# A helical minibinder for an ascorbate-specific EIIA protein

The site on this target, the EIIA component of an ascorbate-specific phosphotransferase system from the Terrabacteria group, mixed hydrophobic side chains with charged groups and exposed loop backbone. A binder had to cover the nonpolar surface while supplying partners for any polar groups it cut off from water. All structures and outcomes here were computed, not measured.

Target sequence: MLSDFLTEDLVQLNIAASSWEDAIRKSVQPLVDNKKVTEGYVDDIIKGVNELGPYIVITEHVALPHARPESGVLEPAIGITVLKDSVEFGSKDNDPVKFLFPLAAKDSEGHLSALQSLVELLSDPDFFAQLEKAQSPKDVVDLVHAKEGRL

Starting binder: NRESRRDYIKKLTKLLDYMWELPSLLEDYSARNEDDEEVEEIRELAREAIRAMQQNDPDAEELIQRLRRRLR

Predicted structure:
């Protein structure tokens, strides 16, 4: 369950970002600060976007910043960042991005498990409506707990 | 509808799982292949596969699997 990897320290609201690169760096920073990933992990995410385009933009308004564990995953974690203003990533069908879910998984099984857990939340438009209304990181963690308890 | 959206996102997350290794495979290919034109052709194919995935193109999974095989 995502609740196992999400803490208030990994949630950010009303974050201003000047570009897709800035949005990625800011969204992953709490994972760096809490020793879930290294700074090199952030660099490798951006490198992947430069190589492949905005593949981390996975549905309307949503990006999932991630790289391989060898890039610098220290502990499994997921973050949630809500931007103050949406940012263009270059994904024609899914731009602009408002929500980022940085993901750190230690292996392929953990990566797949985290993605599977995200499917239910990402497919729930009520989740995003409530996420937009959240006023604190605690509100966000409580929202995820409530949604996963009903799944 | 809700079921259609859920099915779409399940497909997308499965394809992201297939792509999890792709940046590393592309980097390895680039390091061992001196033909810059061939490397750039592979990068463009990868970008095309990603666009197909994001557009829910039925060919996206096969294209990604073909790309992974070529990069080995």
């Amino acid at each position: 369950m995502l609740s196992d990897f999400l803490t208030e320290d990994l949630v950010q609201l009303n974050i201003a970002a000047s570009s897709w690169e800035d949005a990625i760096r800011k969204s992953v920073q709490p994972l760096v600060d809490n020793k879930k990933v290294t700074e090199g992990y952030v660099d490798d995410i951006i490198k992947g976007v430069n190589e492949l385009g905005p593949y981390i933009v996975i549905t309307e308004h949503v990006a999932l910043p991630h790289a391989r564990p060898e890039s610098g995953v220290l502990e499994p974690a997921i973050g949630i960042t809500v931007l103050k203003d949406s940012v263009e990533f270059g994904s024609k069908d899914n731009d602009p991005v408002k929500f980022l879910f940085p993901l750190a998984a230690k292996d392929s099984e953990g990566h797949l498990s985290a993605l599977q857990s995200l499917v239910e939340l990402l497919s729930d438009p009520d989740f995003f409506a409530q996420l937009e209304k959240a006023q604190s990181p605690k509100d966000v963690v409580d929202l995820v707990h409530a949604k996963e308890g009903r799944l | 509808n809700r079921e259609s959206r859920r099915d779409y996102i399940k497909k997308l997350t499965k394809l992201l799982d297939y792509m999890w290794e792709l940046p590393s495979l592309l980097e390895d290919y680039s390091a061992r292949n001196e033909d810059d034109e061939e490397v750039e052709e592979i990068r463009e194919l990868a970008r095309e596969a990603i666009r197909a995935m994001q557009q829910n193109d039925p060919d996206a999974e096969e294209l990604i699997q073909r790309l992974r095989r070529r990069l080995r």

The binder's first helix initially ran from the target's Ser123 and Val119, past Ile58 and His111, to Arg68 and Leu52. Its second helix met the target between Glu51 and Val57. Each candidate was compared with the parent sequence, the best design up to that point. Substitutions always refer to the binder.

## Ile9 to Val

Predicted affinity was essentially unchanged. The shorter side chain, in the first helix, no longer reached the target's Leu122 but still lay against Val119 and Ser123, suggesting that the extra carbon contributed little. Ile9 stayed.

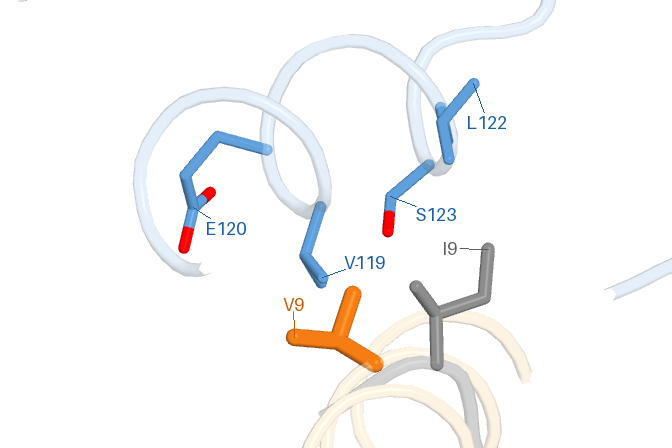
Ile9 to Val beside target Val119, Leu122 and Ser123, with the old side chain gray, the new one orange and target residues blue. Only one of the repeated predictions is pictured each time, with dashes for its possible hydrogen bonds; the discussion ignores those that don't recur across predictions.

## Arg6 to Leu, Thr13 to Glu and Gln54 to Arg

This candidate came out behind in the prediction. In the parent, Arg6 formed a salt bridge with target Glu120, Thr13 touched Val119, and Gln54 hydrogen-bonded to the backbone of Pro54 and Val57. The new complex could not be modelled reliably, and no single substitution could be blamed.

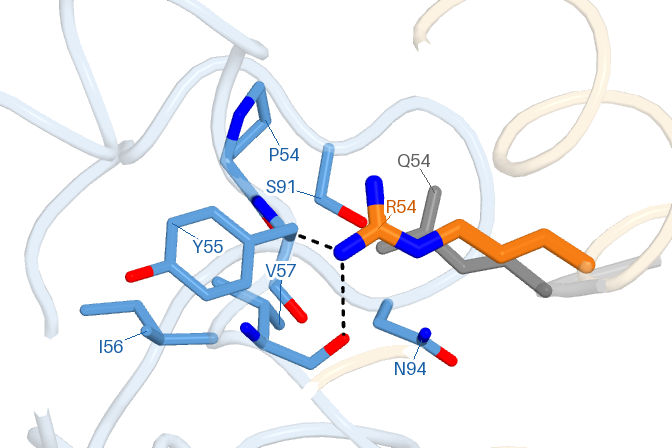
Gln54 to Arg near target Pro54, Tyr55 and Val57.

## Glu21 to Ser, Ile50 to Met and Gln54 to Asp

Computed binding went down. Glu21 had only grazed target Arg68, while Ile50, in the second helix, had rested on Leu52 and Tyr55. Asp lacks the amide with which Gln54 could donate hydrogen bonds to the target backbone, a possible cost, but the candidate's placement was too uncertain to tell.

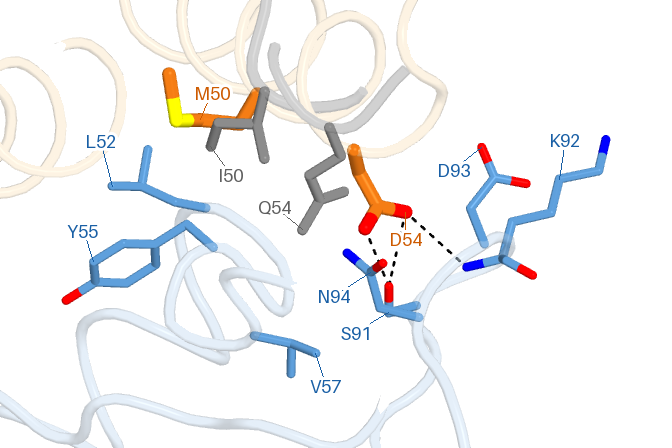
Gln54 to Asp and Ile50 to Met near target Leu52, Tyr55 and Val57.

## Leu26 to Phe

Predicted affinity rose. Both side chains, late in the first helix, lay against target Leu52, which the broader ring may have covered better. Elsewhere, the binder's Arg5 and Tyr8 gained hydrogen bonds to target Ser123 and Thr59, respectively, while its Trp20 moved off Pro69 and Ser108. This candidate became the parent sequence.

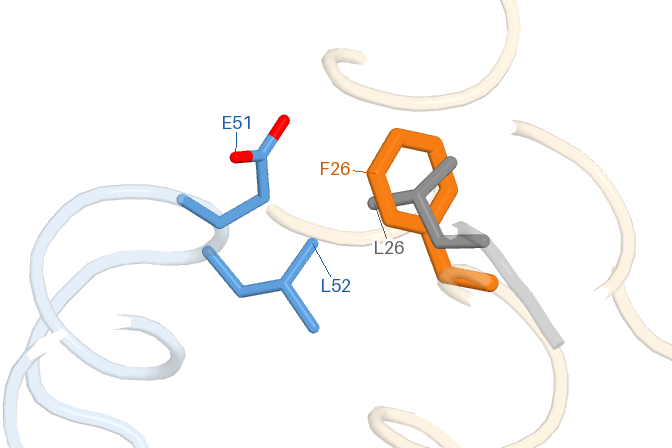
Leu26 to Phe beside target Glu51 and Leu52.

## Arg5 to Asn, Arg43 to Tyr and Ile50 to Trp

The predicted effect was negative. Arg5 had bonded to target Glu120 and Ser123, whereas Asn hardly reached Ser123. Tyr43 touched target Glu51 and Leu52 but could not keep arginine's salt bridge to Glu51, and Trp50 exchanged Leu52 for Ile58 while retaining Tyr55. The added aromatic surface apparently did not repay the lost polar interactions.

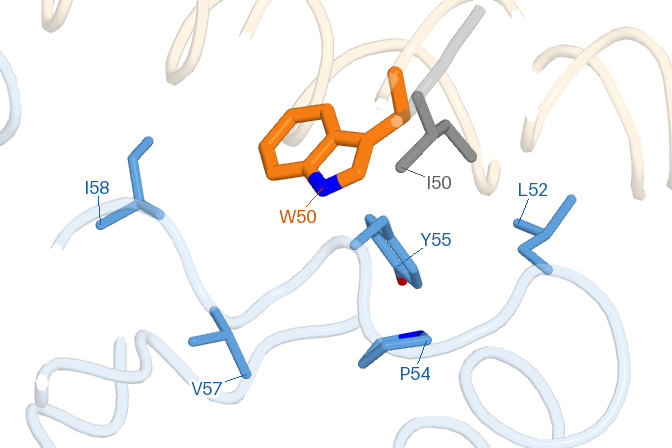
Ile50 to Trp near target Leu52, Tyr55 and Ile58.

## Pro23 to Val

Computed binding went down. Valine met the same target residues as proline, Leu52 and Tyr55, so local contacts offered no explanation. Proline can bend a helix, and removing it may have shifted this one: the backbone of the binder's Met19 lost its hydrogen bond to target His66.

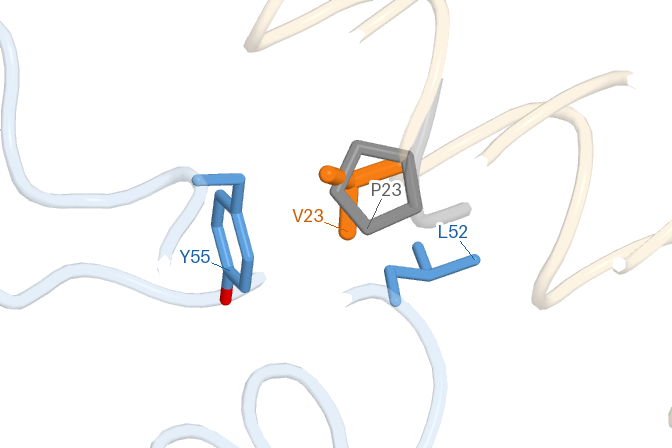
Pro23 to Val against target Leu52 and Tyr55.

## Trp20 to Asp

Predicted affinity fell. From the middle of the first helix, the indole had covered target His66, Leu103 and Ala105. Asp gave these up for contact and a hydrogen bond with His111, probably a poor exchange for so much buried surface.

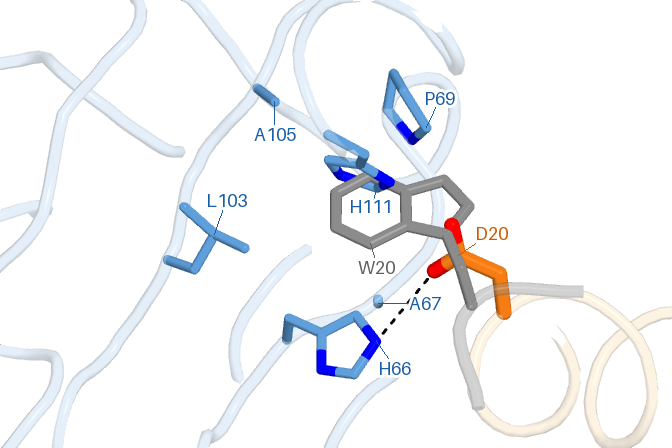
Trp20 to Asp among target His66, Leu103, Ala105 and His111.

## Arg5 to Leu

The candidate came out behind in the prediction. Leucine still touched target Ser123 but could form neither the hydrogen bonds to Ser123 and the Glu120 backbone nor the salt bridge to Glu120. This end of the helix seemed to need a long hydrogen-bond donor.

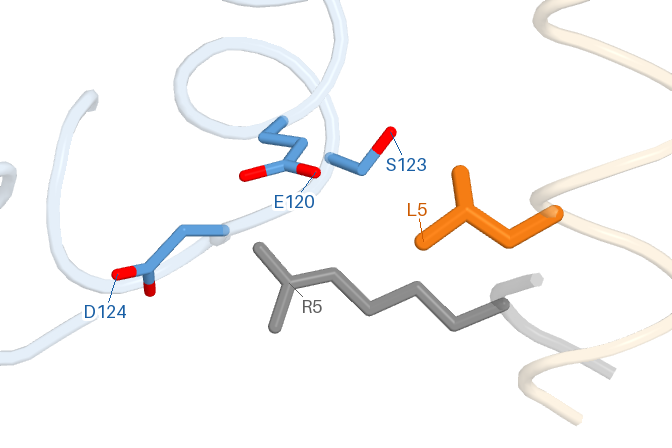
Arg5 to Leu near target Glu120, Ser123 and Asp124.

## Leu16 to Gly, Glu27 to Gln and Val39 to Ile

The predicted effect was positive. Leu16 had rested on target Ile58, whereas Gly only brushed His111 and Leu115. Gln27 gave up glutamate's salt bridge to target Arg68, and position 39 made no lasting contact either way.

The binder's Leu12 now reached target Thr59, and its Trp20 shifted from His66 toward Pro69 and Asp107. Removing bulk may have let the helix settle differently, although no substitution could be credited alone. All three entered the parent sequence.

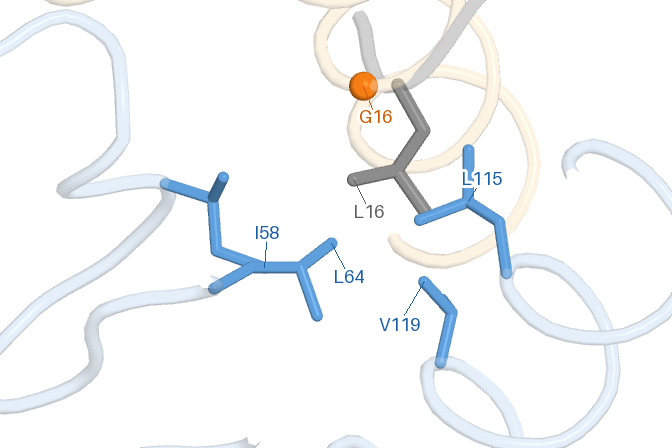
Leu16 to Gly near target Ile58, Leu115 and Val119.

## Gly16 to Ser

Predicted affinity fell sharply. Serine pressed against target Leu115, which glycine had scarcely touched, and contacts were even gained elsewhere. These changes did not explain the loss, though a hydroxyl against nonpolar surface may have been costly in such close quarters.

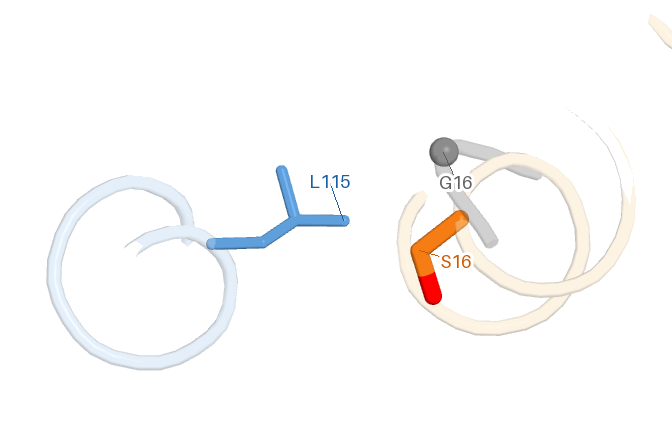
Gly16 to Ser beside target Leu115.

## Ile9 to His, Arg47 to Gln and Ile50 to Thr

Computed binding went down. His9 gained a hydrogen bond to target Glu120 but left Ser123. Gln47 lost arginine's hydrogen bonds to the backbone of target Asn50 and Glu51, and Thr50 kept Tyr55 but not Leu52. Together, the shorter side chains plausibly loosened the second helix's hold.

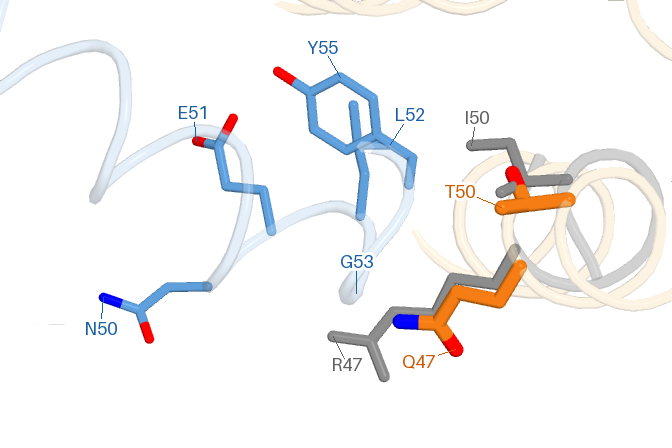
Arg47 to Gln and Ile50 to Thr near target Asn50, Glu51, Leu52 and Tyr55.

## Leu15 to Val

This candidate came out ahead in the prediction. Both side chains met target Ile58, and no contacts changed elsewhere. The compact valine may simply have fitted better, though the contacts could not show why. Val15 was carried into the parent sequence.

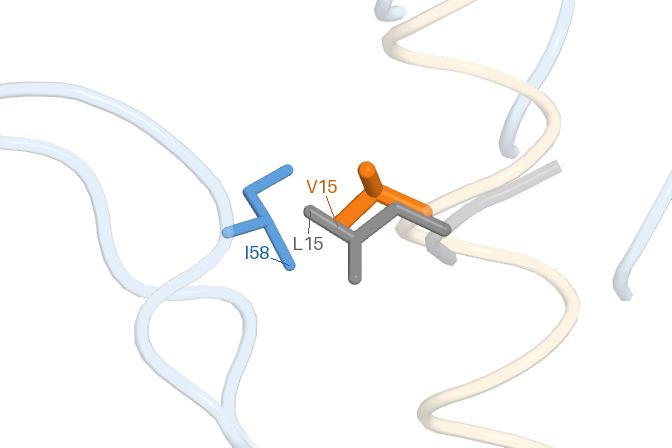
Leu15 to Val against target Ile58.

## Tyr8 to Trp, Gly16 to Ile and Trp20 to Asp

The predicted effect was strongly negative. Trp8 added target Thr59 to tyrosine's contacts with Leu122 and Ser123, and Ile16 pressed on Ile58 and Leu115. Asp20 hydrogen-bonded to target His66 and His111 but abandoned the indole's packing. Losing Trp20 and filling position 16 had each been unfavorable separately, so both probably contributed.

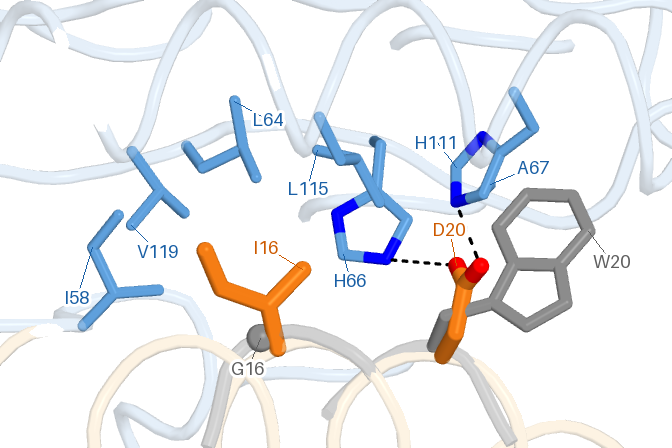
Trp20 to Asp and Gly16 to Ile near target Ile58, His66, His111 and Leu115.

## Arg5 to His, Ile9 to Leu and Leu12 to Met

Computed binding dropped steeply. His5 lost arginine's hydrogen bonds to target Glu120 and Ser123, Leu9 moved from Ser123 toward Glu120, and Met12 let go of Ile58. The binder's Val15 also left target Ile58, suggesting that both polar anchoring and hydrophobic fit suffered.

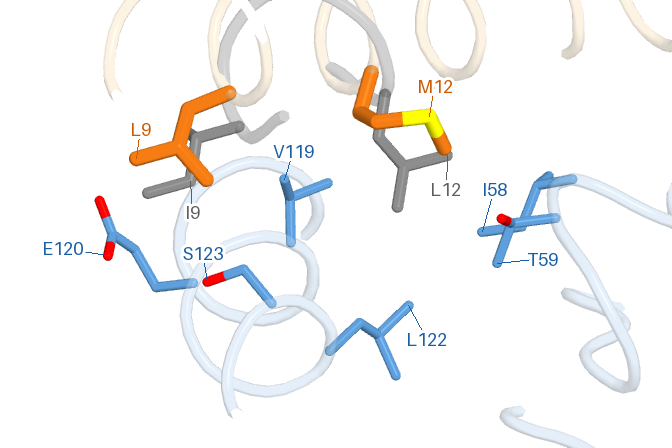
Leu12 to Met and Ile9 to Leu near target Ile58, Thr59, Val119 and Ser123.

## Trp20 to Asp

In the current parent, this substitution made predicted affinity fall heavily. Tryptophan had spanned target Pro69, Asp107, Ser108 and His111 and hydrogen-bonded to Ser108, while Asp touched only His111. Uncovering this surface and placing a carboxylate near an acidic residue could both have hurt.

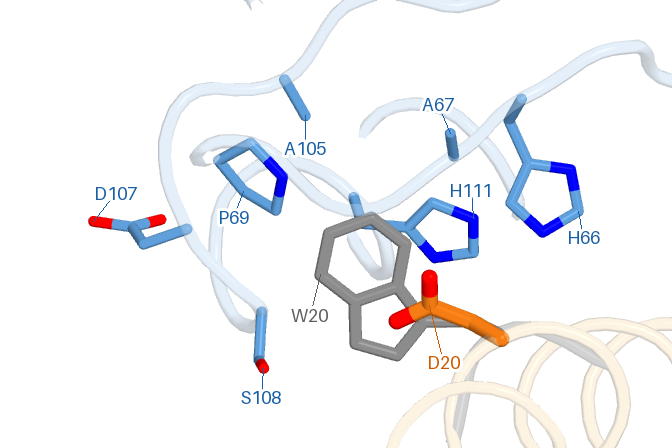
Trp20 to Asp among target Pro69, Asp107, Ser108 and His111.

## Asp28 to Met

The candidate came out far behind in the prediction. Asp28 had formed a salt bridge with target Arg68, whereas methionine found no steady partner. With the binder's position 27 already neutral, this nearby charge was probably especially valuable.

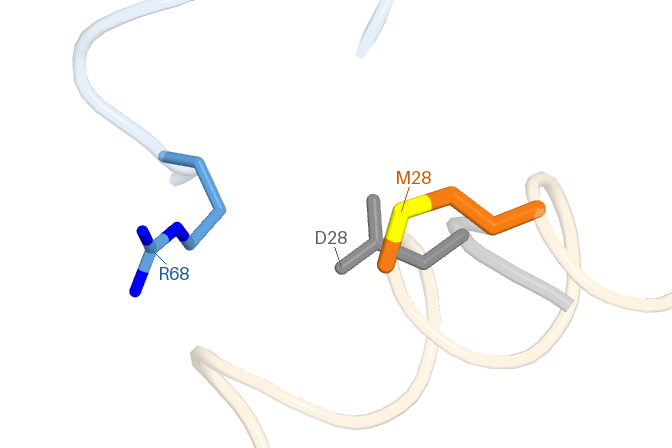
Asp28 to Met near target Arg68.

## Arg43 to Met

Computed binding went down markedly. Methionine preserved the second helix's packing against target Glu51 but not the salt bridge, implying that the charge mattered more than the aliphatic stem. The binder's Arg47 also lost its hydrogen bond to the target's Asn50 backbone.

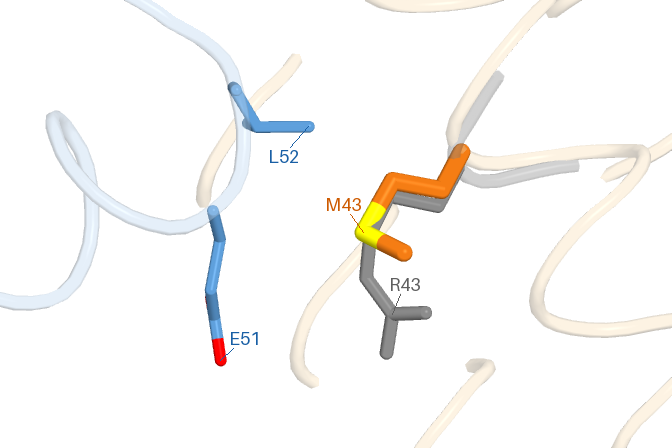
Arg43 to Met beside target Glu51 and Leu52.

## Phe26 to Arg

Predicted affinity fell steeply. The ring had lain against target Glu51 and Leu52, and with arginine no dependable binding geometry emerged. Since Leu had served here and Phe had done better, the position appeared to need nonpolar bulk despite the nearby acid.

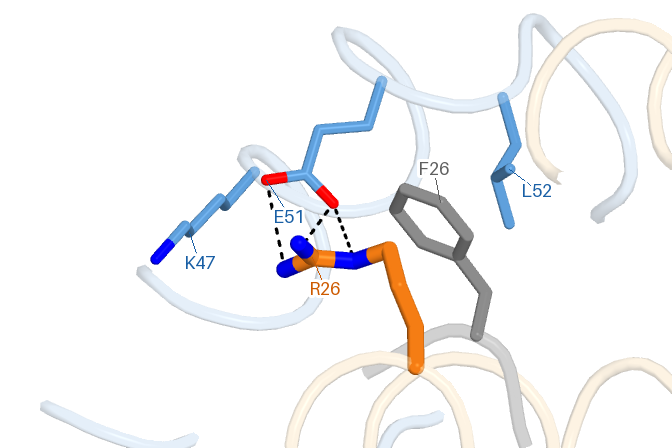
Phe26 to Arg near target Lys47, Glu51 and Leu52.

## Leu45 to Glu

The predicted effect was neutral. Neither side chain at this second-helix position made lasting contact with the target, which probably explained the tolerance. The parent kept Leu45.

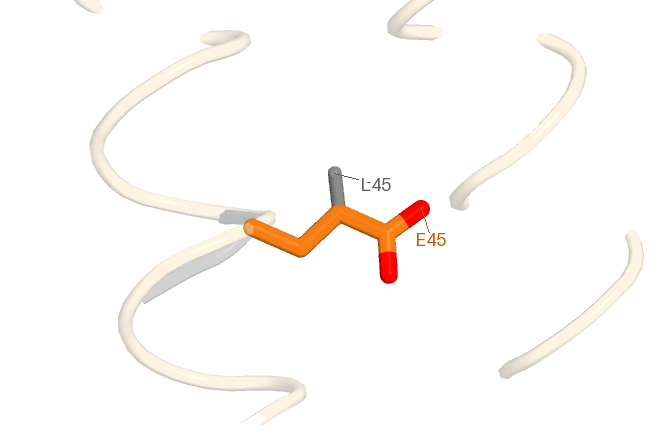
Leu45 to Glu, with no target residue close enough to be drawn.

## The resulting design

The best design combined Leu15 to Val, Leu16 to Gly, Leu26 to Phe, Glu27 to Gln and Val39 to Ile. Its predicted affinity was far above that of the starting binder, and its interface was modelled with confidence.

Final binder: NRESRRDYIKKLTKVGDYMWELPSLFQDYSARNEDDEEIEEIRELAREAIRAMQQNDPDAEELIQRLRRRLR

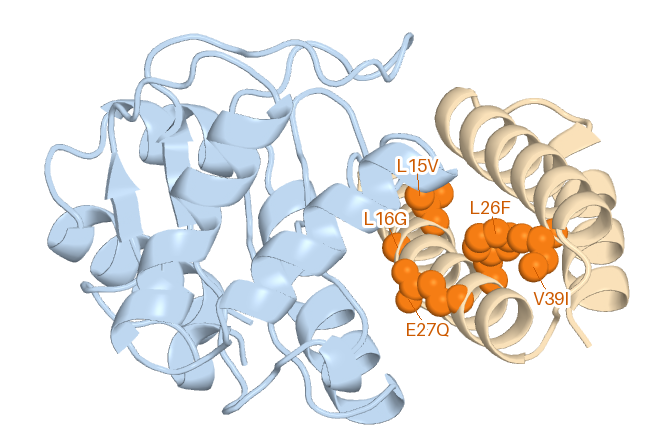
The final complex, with the target pale blue, the binder pale orange and side chains that differ from the start as orange spheres.

## What this target wanted from a binder

The predictions favored a hydrophobic core with well-placed charges around it. The binder's Trp20 covered the target surface around Pro69 and His111, Phe26 and Pro23 met Leu52, and a compact Val15 suited Ile58. Position 16 did best as Gly.

Among polar groups, the predictions favored Arg5 for hydrogen bonds to target Glu120 and Ser123, Asp28 opposite Arg68, and Arg43 opposite Glu51. The binder's Leu12, Arg47, Ile50 and Gln54 also carried contacts, but were changed only in combinations, so their individual importance remained uncertain.

The changes to avoid, according to the predictions, were charges in place of the aromatic rings at binder positions 20 and 26, nonpolar replacements at 5, 28 and 43, Val in place of Pro23, and even a side chain as small as Ser in place of Gly16.